# Reading an antibody interface, one mutant at a time

Target, a DUF2795 domain-containing protein from Actinomycetota (possibly one domain of it): MRIRFKFHDNAKPGARAEVLDGLPADAERLFPAETDPELAALYVTAVADADGAEALQHLQRSAAVEFAEPEPERRLHLPEELEGD

Starting antibody, heavy-chain and light-chain variable domains: VH: QVQLVQSGAEVKKPGSSVKVSCKASGGTVSNYVISWVRQAPGQGLEWMGGILHIDDLENYAQKFQGRVTITADESTSTAYMELSSLRSEDTAVYYCARDSRDYGETSSSDEGGLDIWGQGTTVTVSS VL: QSALTQPASVSASPGQSITISCTGTSSDIEYSNDVSWYQQHPGKAPKLLIFDVSKRPSGVSHRFSGSKSGNTASLTISGLQAEDEADYYCSSLASVLNQVFGTGTKVTVL

Predicted starting complex, target first:
Amino acid sequence: MRIRFKFHDNAKPGARAEVLDGLPADAERLFPAETDPELAALYVTAVADADGAEALQHLQRSAAVEFAEPEPERRLHLPEELEGD
Amino acid sequence: QVQLVQSGAEVKKPGSSVKVSCKASGGTVSNYVISWVRQAPGQGLEWMGGILHIDDLENYAQKFQGRVTITADESTSTAYMELSSLRSEDTAVYYCARDSRDYGETSSSDEGGLDIWGQGTTVTVSS
Amino acid sequence: QSALTQPASVSASPGQSITISCTGTSSDIEYSNDVSWYQQHPGKAPKLLIFDVSKRPSGVSHRFSGSKSGNTASLTISGLQAEDEADYYCSSLASVLNQVFGTGTKVTVL
Repeated sequence: MRIRFKFHDNAKPGARAEVLDGLPADAERLFPAETDPELAALYVTAVADADGAEALQHLQRSAAVEFAEPEPERRLHLPEELEGD
Repeated sequence: QVQLVQSGAEVKKPGSSVKVSCKASGGTVSNYVISWVRQAPGQGLEWMGGILHIDDLENYAQKFQGRVTITADESTSTAYMELSSLRSEDTAVYYCARDSRDYGETSSSDEGGLDIWGQGTTVTVSS
Repeated sequence: QSALTQPASVSASPGQSITISCTGTSSDIEYSNDVSWYQQHPGKAPKLLIFDVSKRPSGVSHRFSGSKSGNTASLTISGLQAEDEADYYCSSLASVLNQVFGTGTKVTVL
């Protein structure tokens, strides 16, 4: 499960580190080469699906976090591949 | 039992500022998120912003960014909201409210929501 | 950020059950673990009824229950009583310092 999140702009490095230490996996910039401040401030963490709900709740309860939400799972596009209802 | 007691009603002119206080009686503000919520006459609740003083963190709704400042004073157990450049549409009741989560502790998953509210402060903006 | 959408009013007779909907985006409701509900009587401050989608604070009647499905959260009031006549607001958190309220619902007891 991939989770996107952003720290508040005024969140101090210590508060950010504390949030990251509570996650079950490493986090990284979602757009590492981006220069737009809004896009450059986005992070992603890829956690095991079993840890997804707990990781999401940890981030949403962290005061240093502006938002956290699951990233929609995207697969390689296969035009002929159809899913049932 | 914690109570939030707000400062009294205010009448302001357009272009001025107002600062509302919110004092915790029988508890603290520093370890809790304190939110400010306003309600214009006949309208719904609108979140303005909040503060977690123990972490030096504040955030504001985009609508109020640049006009609102939320602070807290641990020594007096008091939070403040200041709204500048007042207009007639800022006429409202302003509430402070405390989230039940204690960020000085790390243990409880059965806390959440704005469970303690101040009595509200009426601010009237008129010429 | 837009307010969550609620019906403007709902009415029922004493003893009936009502459900109030609260609709937003996936970011507002589906992905939020912290949807709350508040009751407000005229001239009074709001009172917390439900937090974390479905949890009741101590002292809140079991007649109030919360749930969510997709982009819609719901408050159900069973065994409607005269004192339930009030305004009701939902709220969701993108995080603890980033909240939004619903438009509000007036409940009338017939």

Residues are numbered sequentially along each chain shown. The structures are modelled, and the binding effects, however plausible, are predictions rather than measurements.

In the starting model, the heavy chain's CDR-H2 lies against target residues H8, N10, A11, A63 and A64, a mostly small and partly greasy surface. Heavy-chain CDR-H3 reaches target R61, which is positively charged. The light chain covers target Q60 and the strand residues V65 to P70, where E66 and E69 bring negative charge. What does each part of this surface ask of the antibody?

## CDR-H2 position 59 and the light-chain loops

Q: What if heavy-chain N59→S, in CDR-H2, is combined with light-chain N33→E, in CDR-L1?

A: This mutant is favored by the calculation and becomes the best design so far. Heavy-chain N59 packs against target H8, while S59 only grazes it. Light-chain E33 keeps its backbone hydrogen bond to target Q60, loses N33's other hydrogen bond there, and gains packing on L56 and Q57. The longer side chain probably helps it reach them, though the pair cannot be split into separate credits.

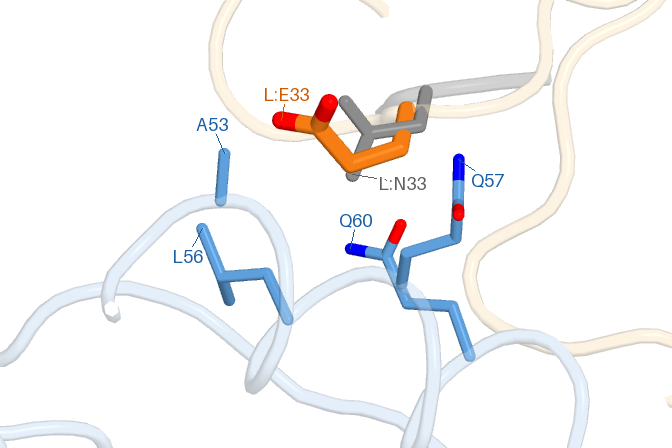
Light-chain N33→E in close-up, with the old side chain in gray, the new one in orange, and target residues A53, L56, Q57 and Q60 in blue. Here and below, any dashes link polar atoms that lie close in one sampled model; the text counts only contacts that most of the models share.

Q: Can position 59 shrink further, with heavy-chain S59→A, while light-chain Y31→I replaces an aromatic in CDR-L1?

A: The pair is predicted to be harmless, ranking about level, so the best design so far stays as it was. Heavy-chain A59 packs on target H8. Light-chain Y31 makes a backbone hydrogen bond to Q60 and packs on E69 and P70; I31 packs on M1, L56 and P70 instead. Nearby, light-chain S27 picks up a backbone hydrogen bond to Q60 as E33 loses its own. The gains and losses may simply offset each other.

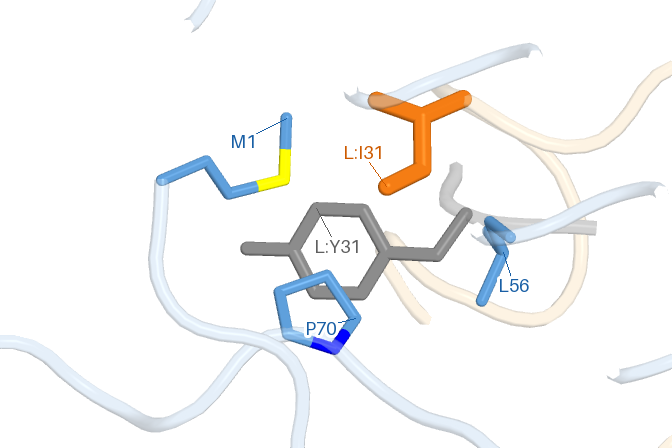
Light-chain Y31→I with target residues M1, L56 and P70, the old binder laid onto the new pose.

Q: What about heavy-chain S59→T together with light-chain S95→H, in CDR-L3?

A: Predicted affinity is far lower, and the mutant is set aside. The model finds no reliable placement for it, so only the old contacts can be read. Light-chain S95 is snug: it packs on target Q60 and E66, and its side chain hydrogen-bonds to the backbone of V65 and E66. Histidine is much larger and may not fit there, but T59 changed too.

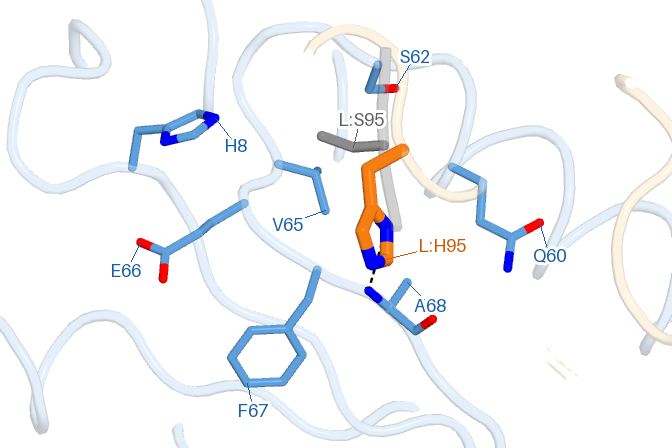
Light-chain S95→H in close-up, with target residues H8, Q60, S62, V65, E66, F67 and A68.

Q: Suppose light-chain Y31→I returns, this time beside heavy-chain S59→F?

A: The calculation strongly disfavors this mutant, and the best design so far is kept. No dependable pose emerges. Here a comparison helps: the same I31 was tolerated alongside A59, so the difference between the two mutants is alanine or phenylalanine at heavy-chain position 59. The likely reason is size, with a bulky ring ill suited to the spot near target H8.

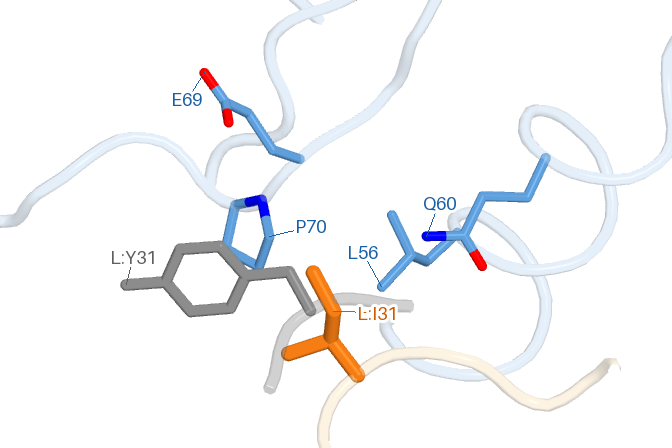
Light-chain Y31→I in close-up, with target residues L56, Q60, E69 and P70.

## The greasy patch at A63 and the charges around it

Q: Would more aromatic surface help, through heavy-chain L52→F in CDR-H2 and light-chain L97→F in CDR-L3?

A: The predicted effect is strongly negative, so neither substitution is carried forward. Both leucines pack on target A63, and light-chain L97 also touches H8. With the phenylalanines, the model no longer commits to a binding arrangement. Two larger rings may crowd the same small alanine, but the test does not say which one matters more.

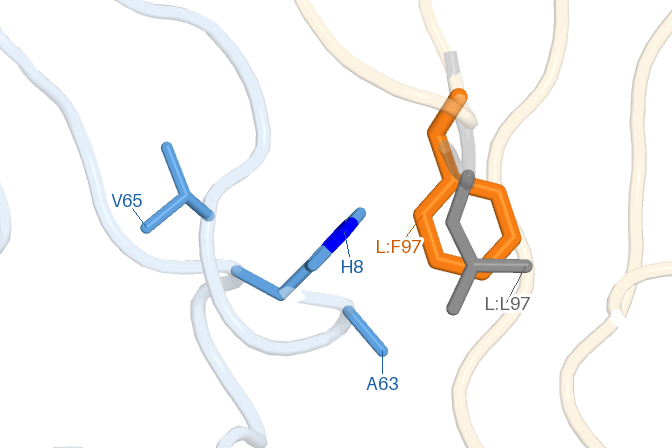
Light-chain L97→F in close-up, with target residues H8, A63 and V65.

Q: What do heavy-chain S59→R and light-chain D34→W, in CDR-L1, do together?

A: They are predicted to be very harmful, and the best design so far is unchanged. Light-chain D34 forms a salt bridge with target R61, which tryptophan cannot make; heavy-chain S59 barely meets H8. The mutant's pose is too uncertain to show any replacement contacts. Arginine may be too large for position 59, as phenylalanine seemed to be, but W34's share remains unknown.

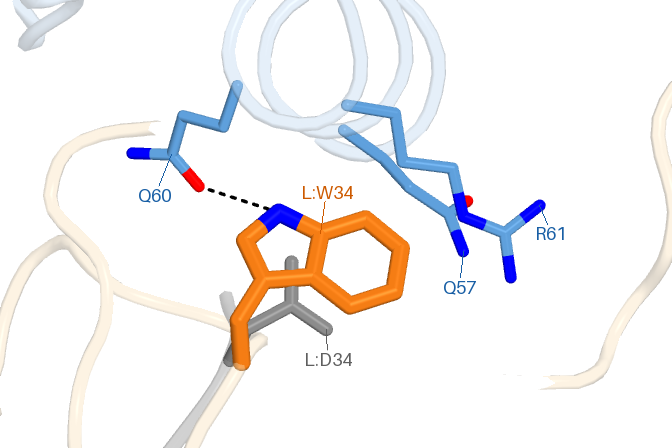
Light-chain D34→W in close-up, with target residues Q57, Q60 and R61.

Q: And heavy-chain D56→H, in CDR-H2, with light-chain Y31→L?

A: This mutant ranks far worse in the calculation and is dropped. Heavy-chain D56 forms a salt bridge with target K12, and histidine lacks aspartate's negative charge, which may account for part of the loss. Light-chain Y31 gives up its aromatic ring as well. Since no trustworthy pose results, the two effects cannot be separated.

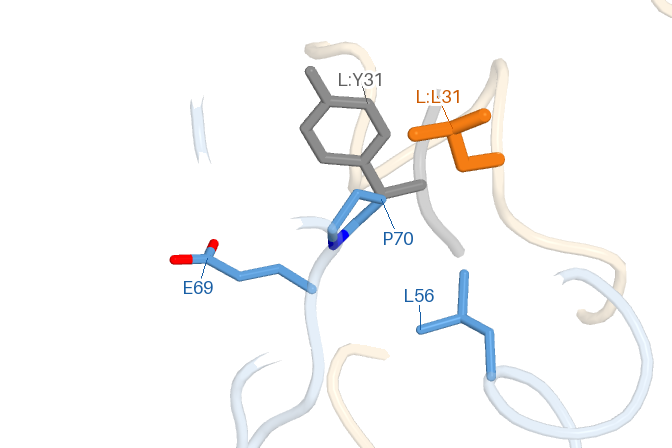
Light-chain Y31→L in close-up, with target residues L56, E69 and P70.

## Light-chain contacts from Q60 to E69

Q: How do light-chain S27→D, in CDR-L1, and light-chain V96→I, in CDR-L3, fare?

A: Predicted affinity is lower, plainly but not drastically, and the best design so far stands. Light-chain S27 hydrogen-bonds to target E69; D27 has no steady contact, plausibly because two negative charges repel. I96 keeps V96's backbone pairing with Q60 and its packing on A63, and adds packing on R61. Meanwhile, light-chain S95 loses its packing on E66.

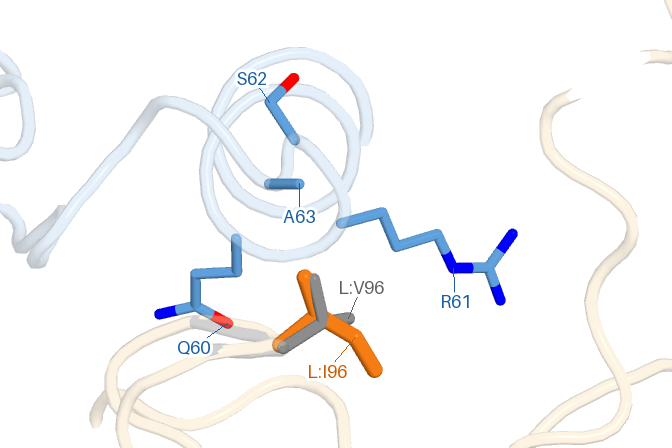
Light-chain V96→I in close-up, with target residues Q60, R61, S62 and A63.

Q: Target E69 is acidic, so what follows from light-chain Y31→K, paired with light-chain D52→L in CDR-L2?

A: The mutant is strongly disfavored by the calculation and goes no further. Yet K31 keeps all of Y31's listed contacts and adds a salt bridge with E69. The clearer cost is at position 52, where D52's salt bridge with target R61 gives way to packing on Q57. Heavy-chain D99 now pairs with R61, while heavy-chain R101 leaves it. Losing D52's charge may hurt, but the contacts do not fully explain so large a drop.

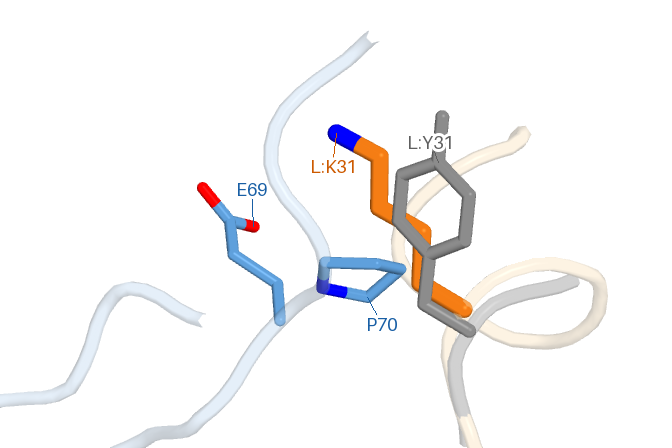
Light-chain Y31→K in close-up, with target residues E69 and P70.

Q: What if CDR-L3 turns acidic, with light-chain S95→D plus light-chain L97→E?

A: The predicted effect is heavily negative, and the best design so far is retained. S95 sits beside target E66, so an added negative charge there may be repelled. L97 packs on H8 and A63, and glutamate trades that greasy side chain for a charged one. The model offers no firm pose, leaving the two contributions entangled.

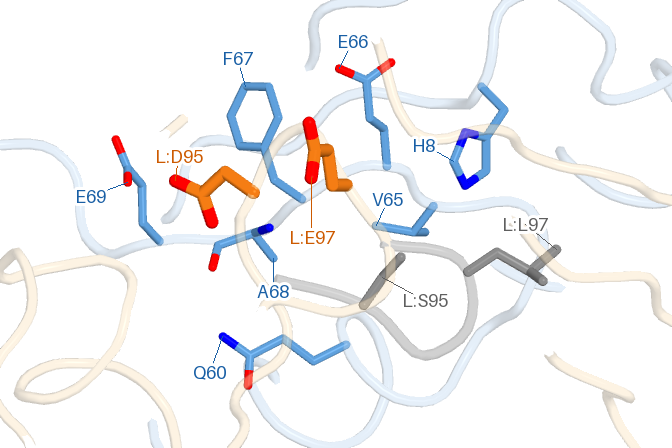
Light-chain S95→D and L97→E with target residues H8, Q60, V65, E66, F67, A68 and E69, the mutant laid onto the earlier design's pose.

## CDR-H2, CDR-H3 and their light-chain neighbors

Q: What happens with heavy-chain L57→I, in CDR-H2, and light-chain D34→Y?

A: The pair is predicted to be helpful and becomes the best design so far. Heavy-chain I57 still packs on target A11, A63 and A64, giving up N10. Light-chain Y34 loses D34's salt bridge with R61, but packs on Q57, Q60 and R61, and its side chain hydrogen-bonds to the backbone of Q57. That broad aromatic contact may outweigh the lost charge pair. Heavy-chain E58 and light-chain E33 also gain hydrogen bonds, to N10 and Q57, while light-chain D52 lets go of R61.

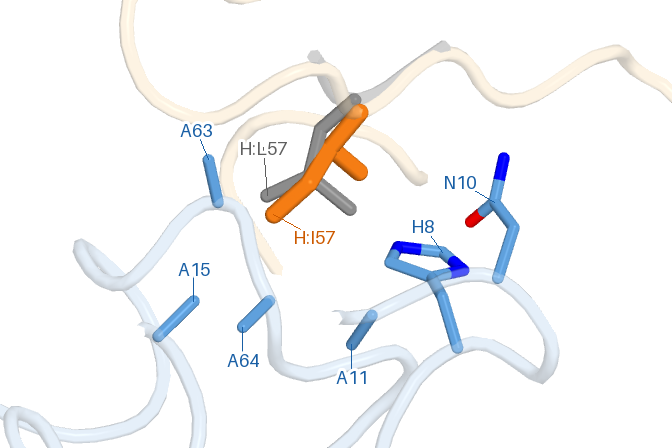
Heavy-chain L57→I in close-up, with target residues H8, N10, A11, A15, A63 and A64.

Q: Is a larger aromatic welcome in CDR-H3, using heavy-chain Y103→W with light-chain L97→F?

A: Predicted affinity falls a long way, and both substitutions are left behind. Heavy-chain Y103 packs on target R61 and hydrogen-bonds through its side chain to that residue's backbone. Tryptophan's extra bulk may disturb this arrangement, but F97 is present too, and the model reaches no settled pose.

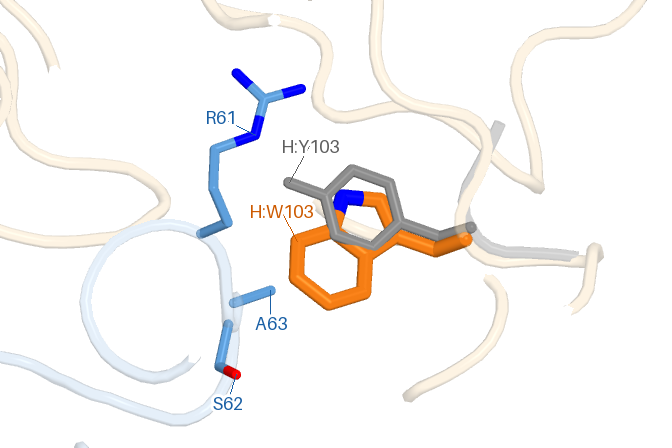
Heavy-chain Y103→W with target residues R61, S62 and A63, the mutant laid onto the earlier design's pose.

Q: What if light-chain L97→F is joined by heavy-chain E111→N, also in CDR-H3?

A: This, too, is predicted to be very harmful, so the best design so far remains. Heavy-chain E111 only brushes target R61, though its negative charge suits that positive neighbor and asparagine has none. F97 has now failed with three different partners, which makes it a reasonable suspect without proving its guilt. Again, the pose is unresolved.

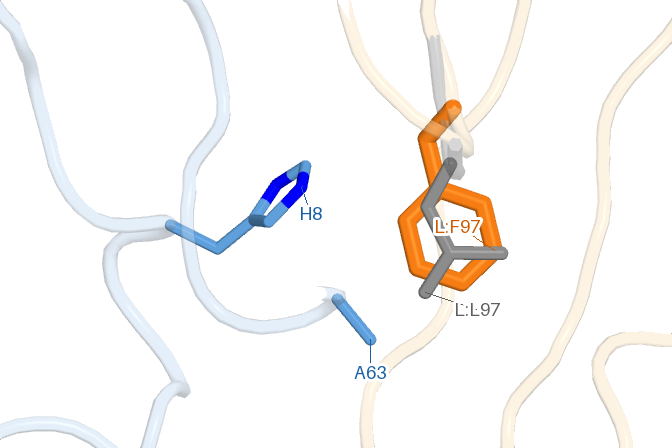
Light-chain L97→F in close-up, with target residues H8 and A63.

Q: Can the acid in CDR-H2 be shortened, with heavy-chain E58→D, as light-chain D52→T changes CDR-L2?

A: The mutant ranks better in the calculation and becomes the best design so far. Heavy-chain D58 keeps both hydrogen bonds to target N10, one of them from its backbone. Light-chain position 52 has no steady contact before or after. Light-chain Y34 loses its hydrogen bond to Q57, and L97 its touch on H8, so the contacts do not explain the gain.

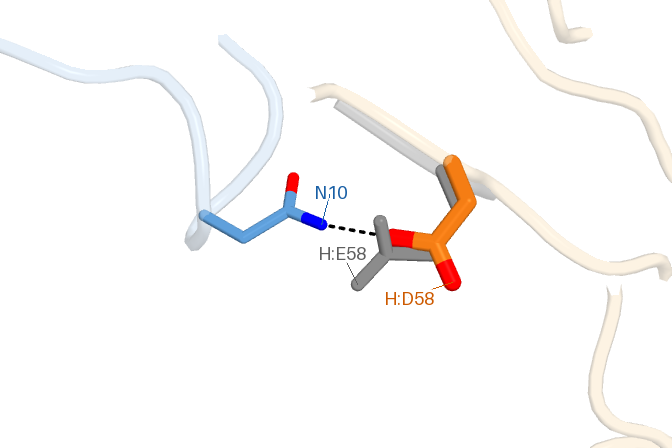
Heavy-chain E58→D in close-up, with target residue N10.

Q: What is the effect of heavy-chain Y103→F combined with light-chain Y31→H?

A: The calculation disfavors it by a wide margin, and it is not adopted. Phenylalanine lacks the hydroxyl of heavy-chain Y103, so it cannot replace the side-chain hydrogen bond to the backbone of target R61. That loss may matter, but H31 changes a second contact site, and no convincing pose shows how either residue would sit.

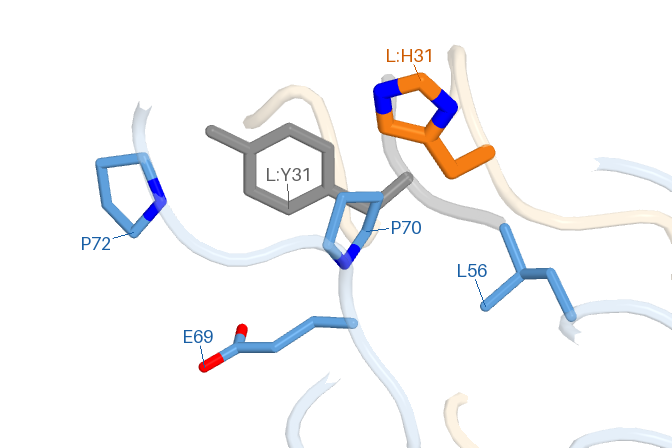
Light-chain Y31→H in close-up, with target residues L56, E69, P70 and P72.

The best design overall is therefore the E58→D + D52→T mutant, which also carries heavy-chain N59→S and L57→I and light-chain N33→E and D34→Y. Its predicted affinity is far higher than the starting antibody's.

Final design, heavy-chain and light-chain variable domains: VH: QVQLVQSGAEVKKPGSSVKVSCKASGGTVSNYVISWVRQAPGQGLEWMGGILHIDDIDSYAQKFQGRVTITADESTSTAYMELSSLRSEDTAVYYCARDSRDYGETSSSDEGGLDIWGQGTTVTVSS VL: QSALTQPASVSASPGQSITISCTGTSSDIEYSEYVSWYQQHPGKAPKLLIFTVSKRPSGVSHRFSGSKSGNTASLTISGLQAEDEADYYCSSLASVLNQVFGTGTKVTVL

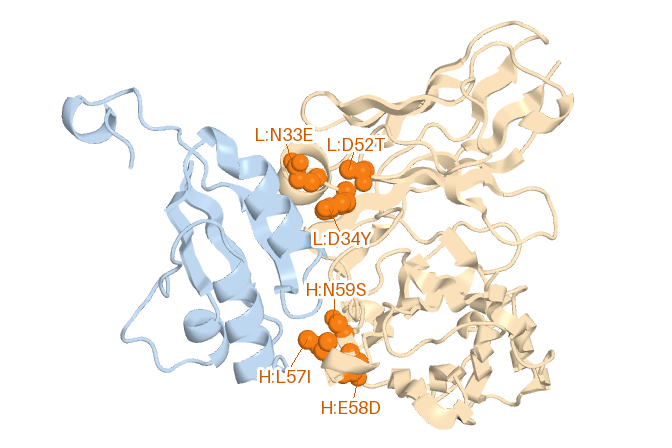
The whole final complex, with the target in pale blue, the binder in pale orange, and the side chains that differ from the start as orange spheres.

## What this target wants from a binder

The predictions favor a compact, greasy CDR-H2 against A63 and its neighbors: leucine at heavy-chain 52, and isoleucine or leucine at 57. Position 59 appears to want a small residue, serine or alanine; phenylalanine is the best-supported thing to avoid there. Acids suit heavy-chain 56, facing K12, and 58, beside N10.

Target R61 is a second anchor. Heavy-chain Y103 seems worth keeping, since both replacements failed, though never alone. Acids at heavy-chain 99 and 111 pair with R61 in the final model, and light-chain Y34 lays aromatic surface across Q57, Q60 and R61.

On the light chain, the predictions favor E33 near L56 and Q57, small polar S95 beside V65 and E66, and leucine at 97. Avoid adding acids near E66 and E69, and be wary of phenylalanine at 97. Tyrosine at 31 is the safe choice: isoleucine was tolerated once, while leucine, lysine and histidine appeared only in failing pairs. Because nearly every mutant changed two residues, these are leanings to test, not settled rules.